Researcher: The target is a NIL domain-containing protein from Bacteroidota, possibly just one domain of it: MKLNLLSCDAQRPDRRAIANCIVAISSNISESLSNELTGILLEGDAVEIEIEDKDTASALRALRKLDIDYEIIE

The starting binder is a 117-residue nanobody: QVQLQESGGGLVQPGGSLRLSCAASGSDSIINKMGWYRQAPGKQRELVAAILRNGWARYADSVKGRFTISRDNAKNTVYLQMNSLKPEDTAVYYCTARLRGRLLEYWGQGTQVTVSS

How does it sit?

Modeller: All structures and binding outcomes here are computed, with no experiment behind them. Numbering is sequential along each chain and follows no antibody scheme.

In the binder's CDR1, N32 hydrogen-bonds to target S7, D9 and D69, while K33 meets target G44 and forms a salt bridge with D45. In CDR2, L52 rests on target G44, N54 bonds to the backbone of target A10, and R58 pairs with target E43 and D45. In CDR3, R98 bonds to the target backbone at L6 and G44, the G101 backbone bonds to target D69, and R98 and L103 lie against target L6.

Researcher: Would the binder bind better or worse after R58->K?

Modeller: Better, by prediction. Lysine keeps both salt bridges to target E43 and D45 and also lies against E43, so its slimmer charged tip may fit this acidic pair more closely. This variant becomes the working design.

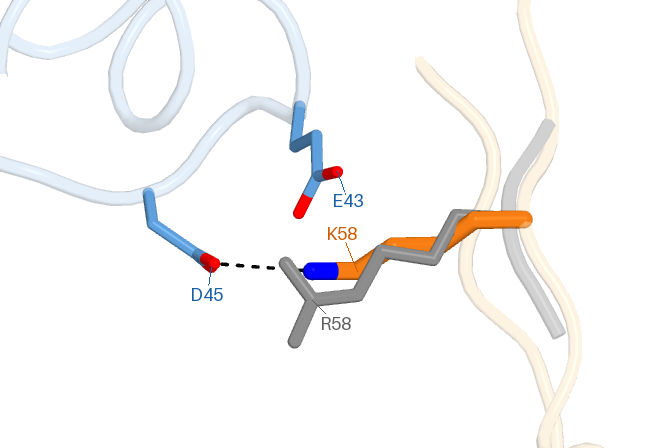
R58->K beside target E43 and D45, with the old side chain gray, the new one orange and target residues blue. Throughout, dashed lines are the polar contacts of just the one model drawn; the text follows the consensus of the predictions, so the two can differ.

Researcher: Does the variant with K33->T, W56->Y and R98->Y hold on more tightly?

Modeller: Seemingly not; its predicted grip loosens drastically. Binder K33 engages target G44 and D45, W56 leans on target E43, and R98 bonds to the target backbone. The variant cannot be placed reliably, and no single replacement can be blamed.

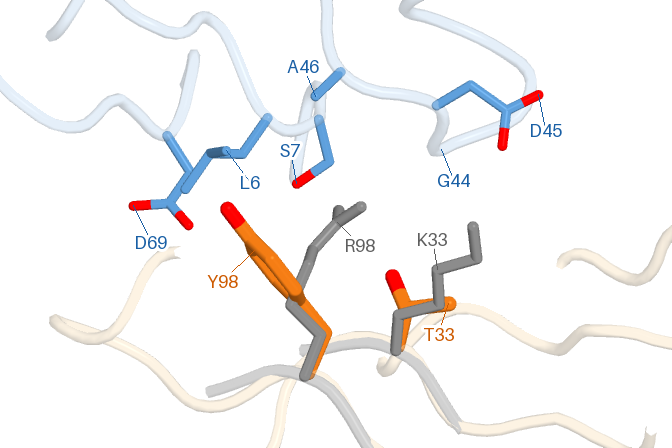
R98->Y and K33->T, overlaid on the earlier pose near target L6, G44 and D45.

Researcher: Does N32->A hurt binding?

Modeller: Yes, it is predicted to hurt badly. In the working design, N32 hydrogen-bonds to target D9 and D69, whereas alanine only grazes D69. Binder R98 gains a bond to target S7, but a methyl group is probably too small to serve these two aspartates.

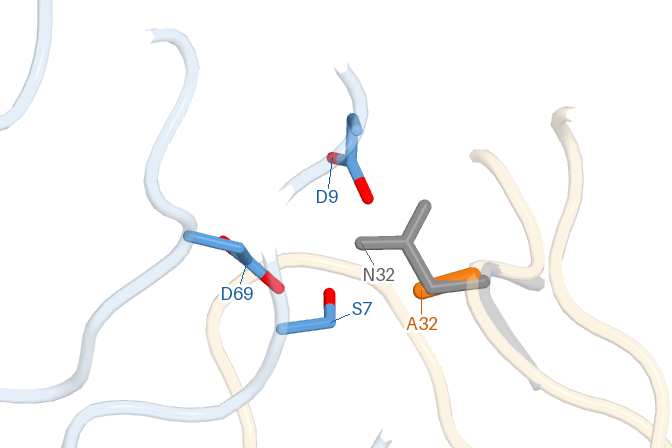
N32->A with target S7, D9 and D69.

Researcher: Tell me if K33->N compromises binding.

Modeller: Yes, predicted binding is severely compromised. Neutral asparagine keeps the bond to the target's G44 backbone but loses the packing there and the D45 salt bridge. Binder K58 and R98 gain other contacts while giving up, respectively, the bridge to target E43 and the bonds to the target backbone. Lysine's reach and charge both seem to matter.

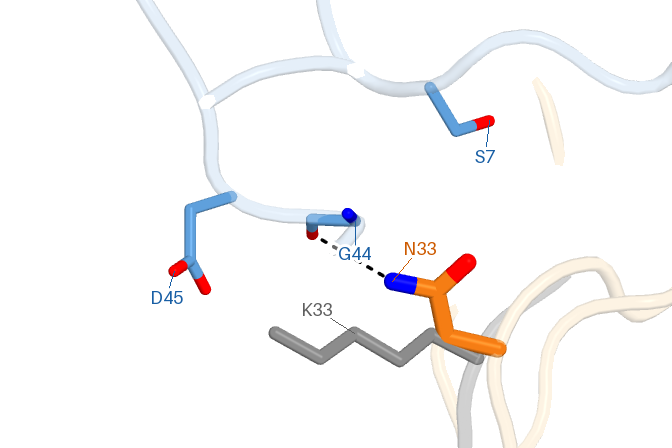
K33->N with target S7, G44 and D45.

Researcher: Does binding survive K33->R, G101->F and R102->L intact?

Modeller: No, it is expected to weaken greatly, and no dependable arrangement emerges. Arginine preserves the charge facing target D45 but changes its shape, and phenylalanine may crowd the binder's backbone bond to target D69. Binder R102 only brushes the target to begin with. The effects cannot be separated.

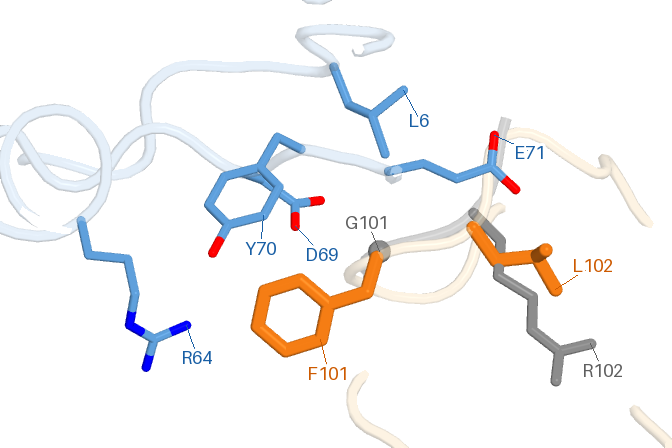
G101->F and R102->L near target L6, D69 and E71.

Researcher: Would L52->Y, N54->V and R102->H hurt how this binder sticks?

Modeller: Yes, they are predicted to hurt a great deal. Tyrosine may be too bulky where L52 meets target G44, and valine lacks the amide that N54 can offer the backbone of target A10. Both ideas are tentative, since the variant's placement is uncertain.

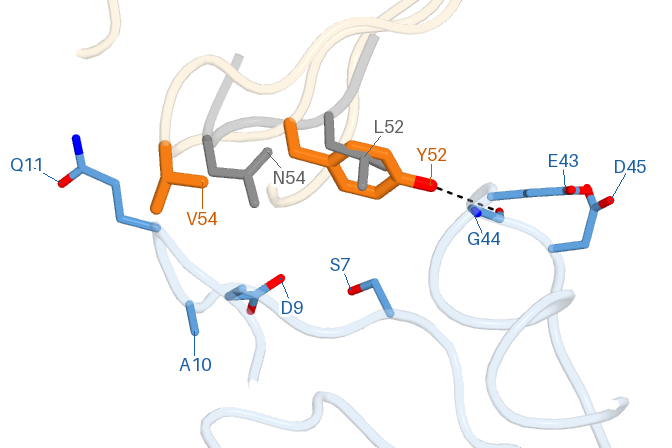
L52->Y and N54->V near target S7, A10 and G44.

Researcher: Would binding be better or worse after N32->M, R102->Y and L104->R?

Modeller: Better, as modelled. Methionine trades hydrogen bonds to target D9 and D69 for packing against both, and binder R53 gains a salt bridge to D9. Binder Y102 skims target L6 and E71 as arginine does, and position 104 still makes no lasting contact. The gain plausibly arises around target D9, though no replacement is isolated. All three join K58 in the working design.

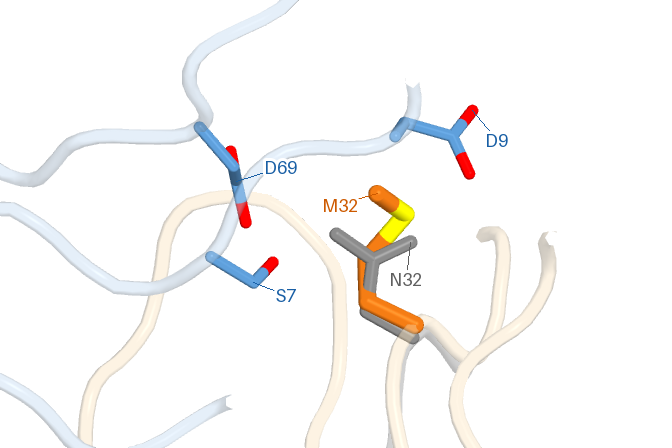
N32->M with target S7, D9 and D69.

Researcher: Does the E105->L variant hold the target more tightly?

Modeller: Seemingly not; its computed grip is far looser, with no trustworthy placement. Binder E105 has no stable contact with the target, so the contacts do not explain this.

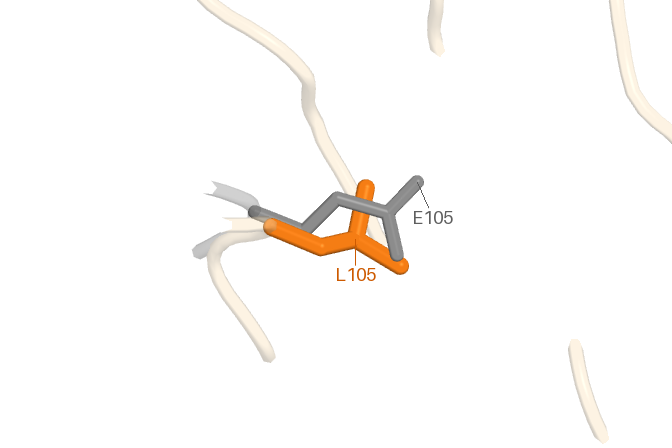
E105->L overlaid on the earlier pose, with no target residue close enough to draw.

Researcher: Do W56->S, R100->N and L103->R hurt binding?

Modeller: Yes, predicted binding suffers heavily, and the complex is unresolved. Beforehand, W56 rests on target E43, R100 grazes target D69, and L103 covers target L6. Putting a charge against that leucine could be costly, but the other replacements may contribute.

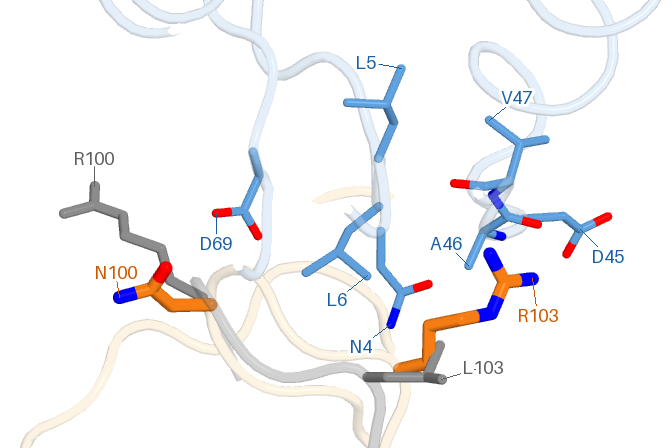
L103->R and R100->N, overlaid on the earlier pose near target L6 and D69.

Researcher: Tell me if R100->Y compromises binding.

Modeller: Yes, severely, according to the prediction, which finds no reliable fit. The faint contact between R100 and target D69 hardly accounts for that. Its positive charge may matter near target D9 and D69 even without a steady salt bridge.

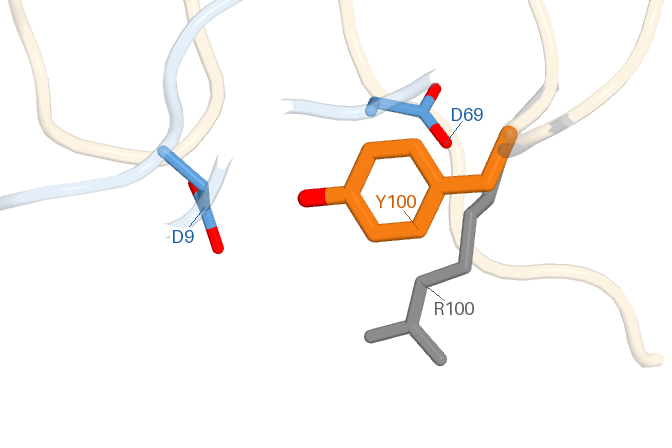
R100->Y overlaid on the earlier pose near target D9 and D69.

Researcher: Does binding survive R53->K intact?

Modeller: No, modelled binding weakens sharply. Arginine's salt bridge to target D9 disappears, and lysine finds no steady partner. Binder R100 pairs with D9 instead, without rescuing the variant. Position 53 apparently needs arginine's longer reach or broader tip as well as its charge.

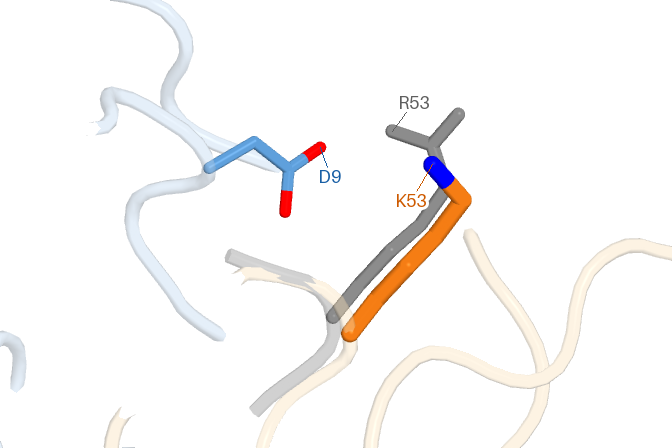
R53->K with target D9.

Researcher: Would M32->H, G101->Y and Y102->K hurt how it sticks?

Modeller: Yes, a large loss is predicted. Histidine lies against target S7 instead of D9 and D69, tyrosine packs against D69 without glycine's backbone bond, and lysine just brushes target L6. Binder N54 swaps a bond to the target's C8 backbone for contact with Q11, and binder R100 gains a bridge to target D9. The new contacts seem poor substitutes, though the blame cannot be divided.

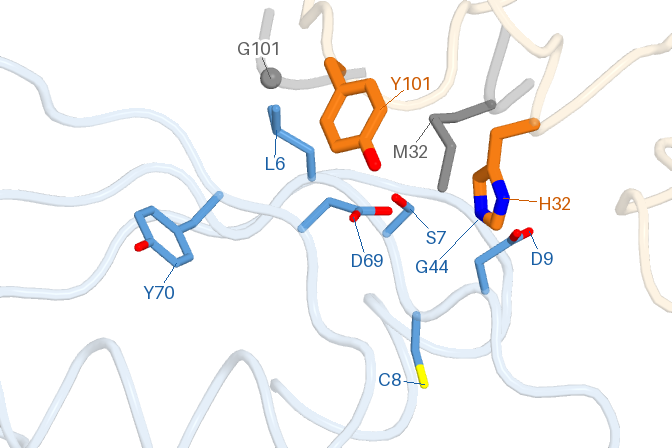
M32->H and G101->Y near target S7, D9 and D69.

Researcher: Would it bind better or worse after L99->A, R100->Q and G101->S?

Modeller: Far worse, the prediction suggests, with no settled binding mode. All three positions face target D69, L99 and R100 lightly and G101 through its backbone bond. Losing a positive charge or glycine's flexibility might disturb this loop's fit.

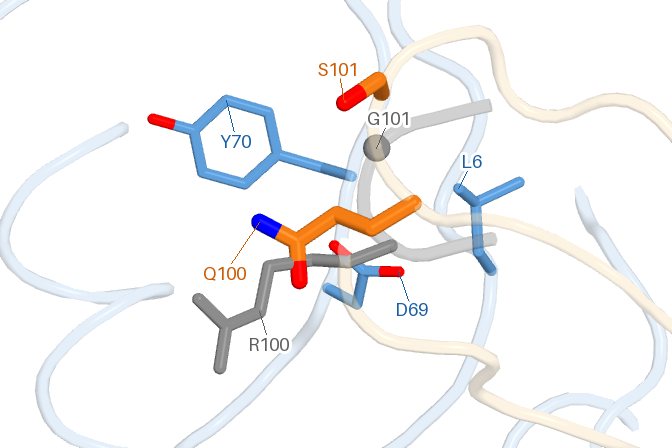
R100->Q and G101->S, overlaid on the earlier pose near target L6, D69 and Y70.

Researcher: Does the variant with M32->N, W56->R and Y102->R hold on more tightly?

Modeller: Seemingly not; its predicted grip loosens. Asparagine again bonds to target S7, D9 and D69, position 56 exchanges packing on target E43 for a bond to the L42 backbone, and binder L52 gains contact with target S7. However, binder R53 loses its bridge to target D9, which may outweigh the added hydrogen bonds.

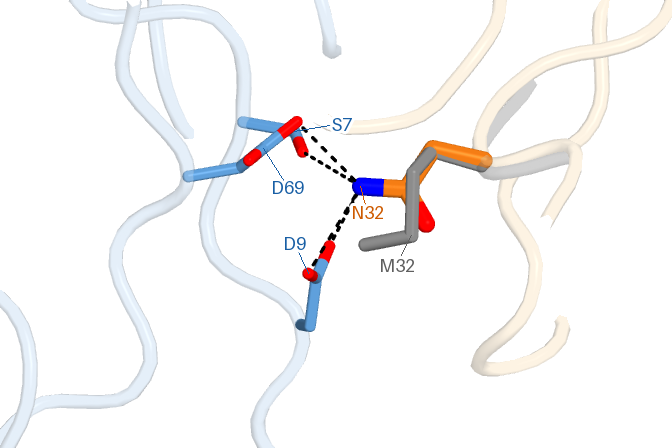
M32->N with target S7, D9 and D69.

Researcher: Do M32->L, G101->A and L103->R hurt binding?

Modeller: Yes, the expected damage is large, and the binder's position becomes unclear. The replacements touch the packing on target D9 and D69, the backbone bond to D69, and the hydrophobic contact with target L6. Any of them could be responsible.

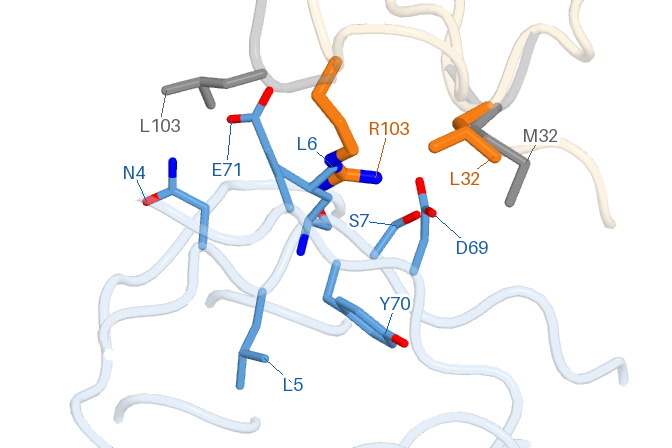
L103->R and M32->L, overlaid on the earlier pose near target L6, S7 and D69.

Researcher: Tell me if R98->H compromises binding.

Modeller: Yes, computed binding is greatly compromised, leaving no convincing complex. Arginine lies along target L6 and bonds to the target backbone at both L6 and G44. Histidine is probably too short to do the same.

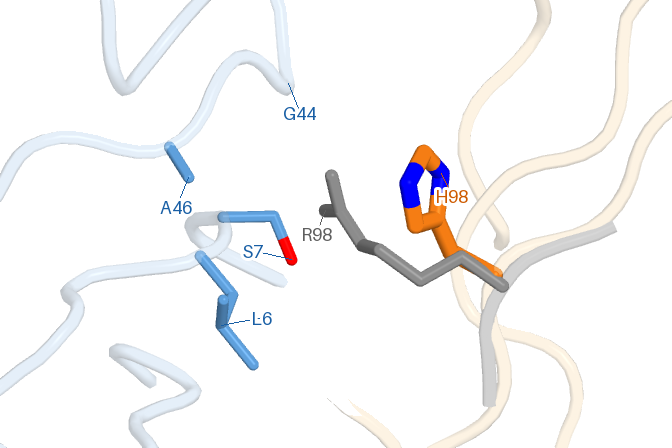
R98->H overlaid on the earlier pose near target L6, S7 and G44.

Researcher: Does binding survive W56->T intact?

Modeller: Yes, and it is predicted to improve. Tryptophan's packing on target E43 goes, and threonine only grazes target L42, so the contacts do not explain the gain. A small polar residue may simply suit this acidic edge better. T56 enters the working design.

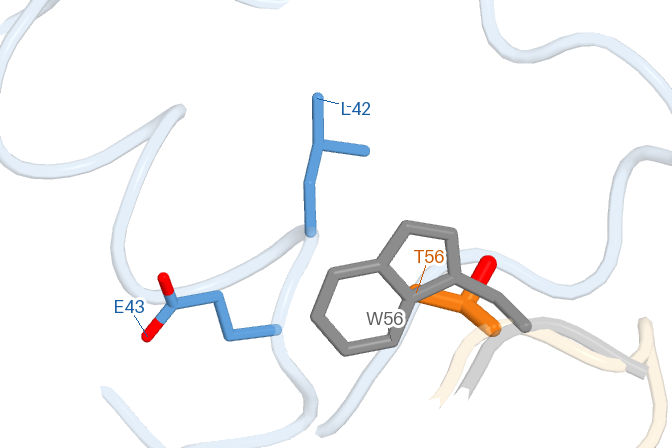
W56->T with target L42 and E43.

Researcher: Which design comes out best overall?

Modeller: The one carrying N32->M, W56->T, R58->K, R102->Y and L104->R. It is predicted to bind far better than the start, with a confidently modelled interface: QVQLQESGGGLVQPGGSLRLSCAASGSDSIIMKMGWYRQAPGKQRELVAAILRNGTAKYADSVKGRFTISRDNAKNTVYLQMNSLKPEDTAVYYCTARLRGYLREYWGQGTQVTVSS

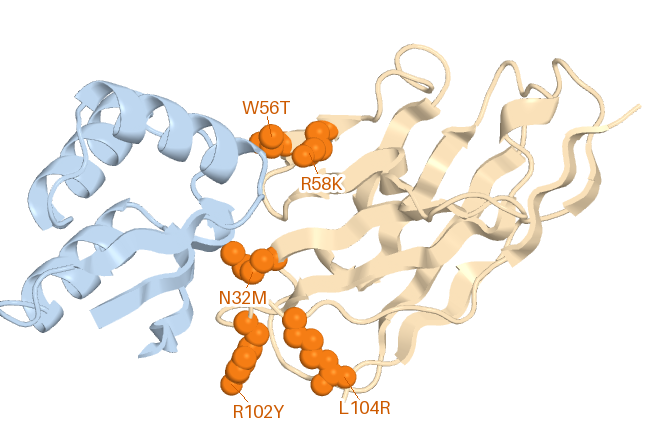
The final complex, with the target pale blue, the binder pale orange and side chains that differ from the start as orange spheres.

Researcher: What does this target want from a binder?

Modeller: The predictions favor positive side chains matched individually to the target's acids: lysine at 33 for target D45, lysine at 58 for target E43 and D45, and arginine at 53 for target D9. Lysine and arginine are not interchangeable, since the same swap helps at 58 and hurts at 53. Arginine is also favored at 98, bonding to the target backbone, and at 100, resting on target D69.

Around these, the best design packs M32 against target D9 and D69, L52 against target S7 and G44, and L103 against target L6. Its N54 bonds to the target backbone at C8 and A10, and its G101 backbone to target D69. Support for these five comes from contacts and combined replacements, so it is less certain. At binder position 56, threonine is favored over tryptophan.

The predictions argue against shrinking binder position 32 to alanine, removing the positive charges facing the target, or putting leucine in place of E105, despite its lack of contacts. More tentatively, they disfavor enlarging G101 or placing a charge at 103.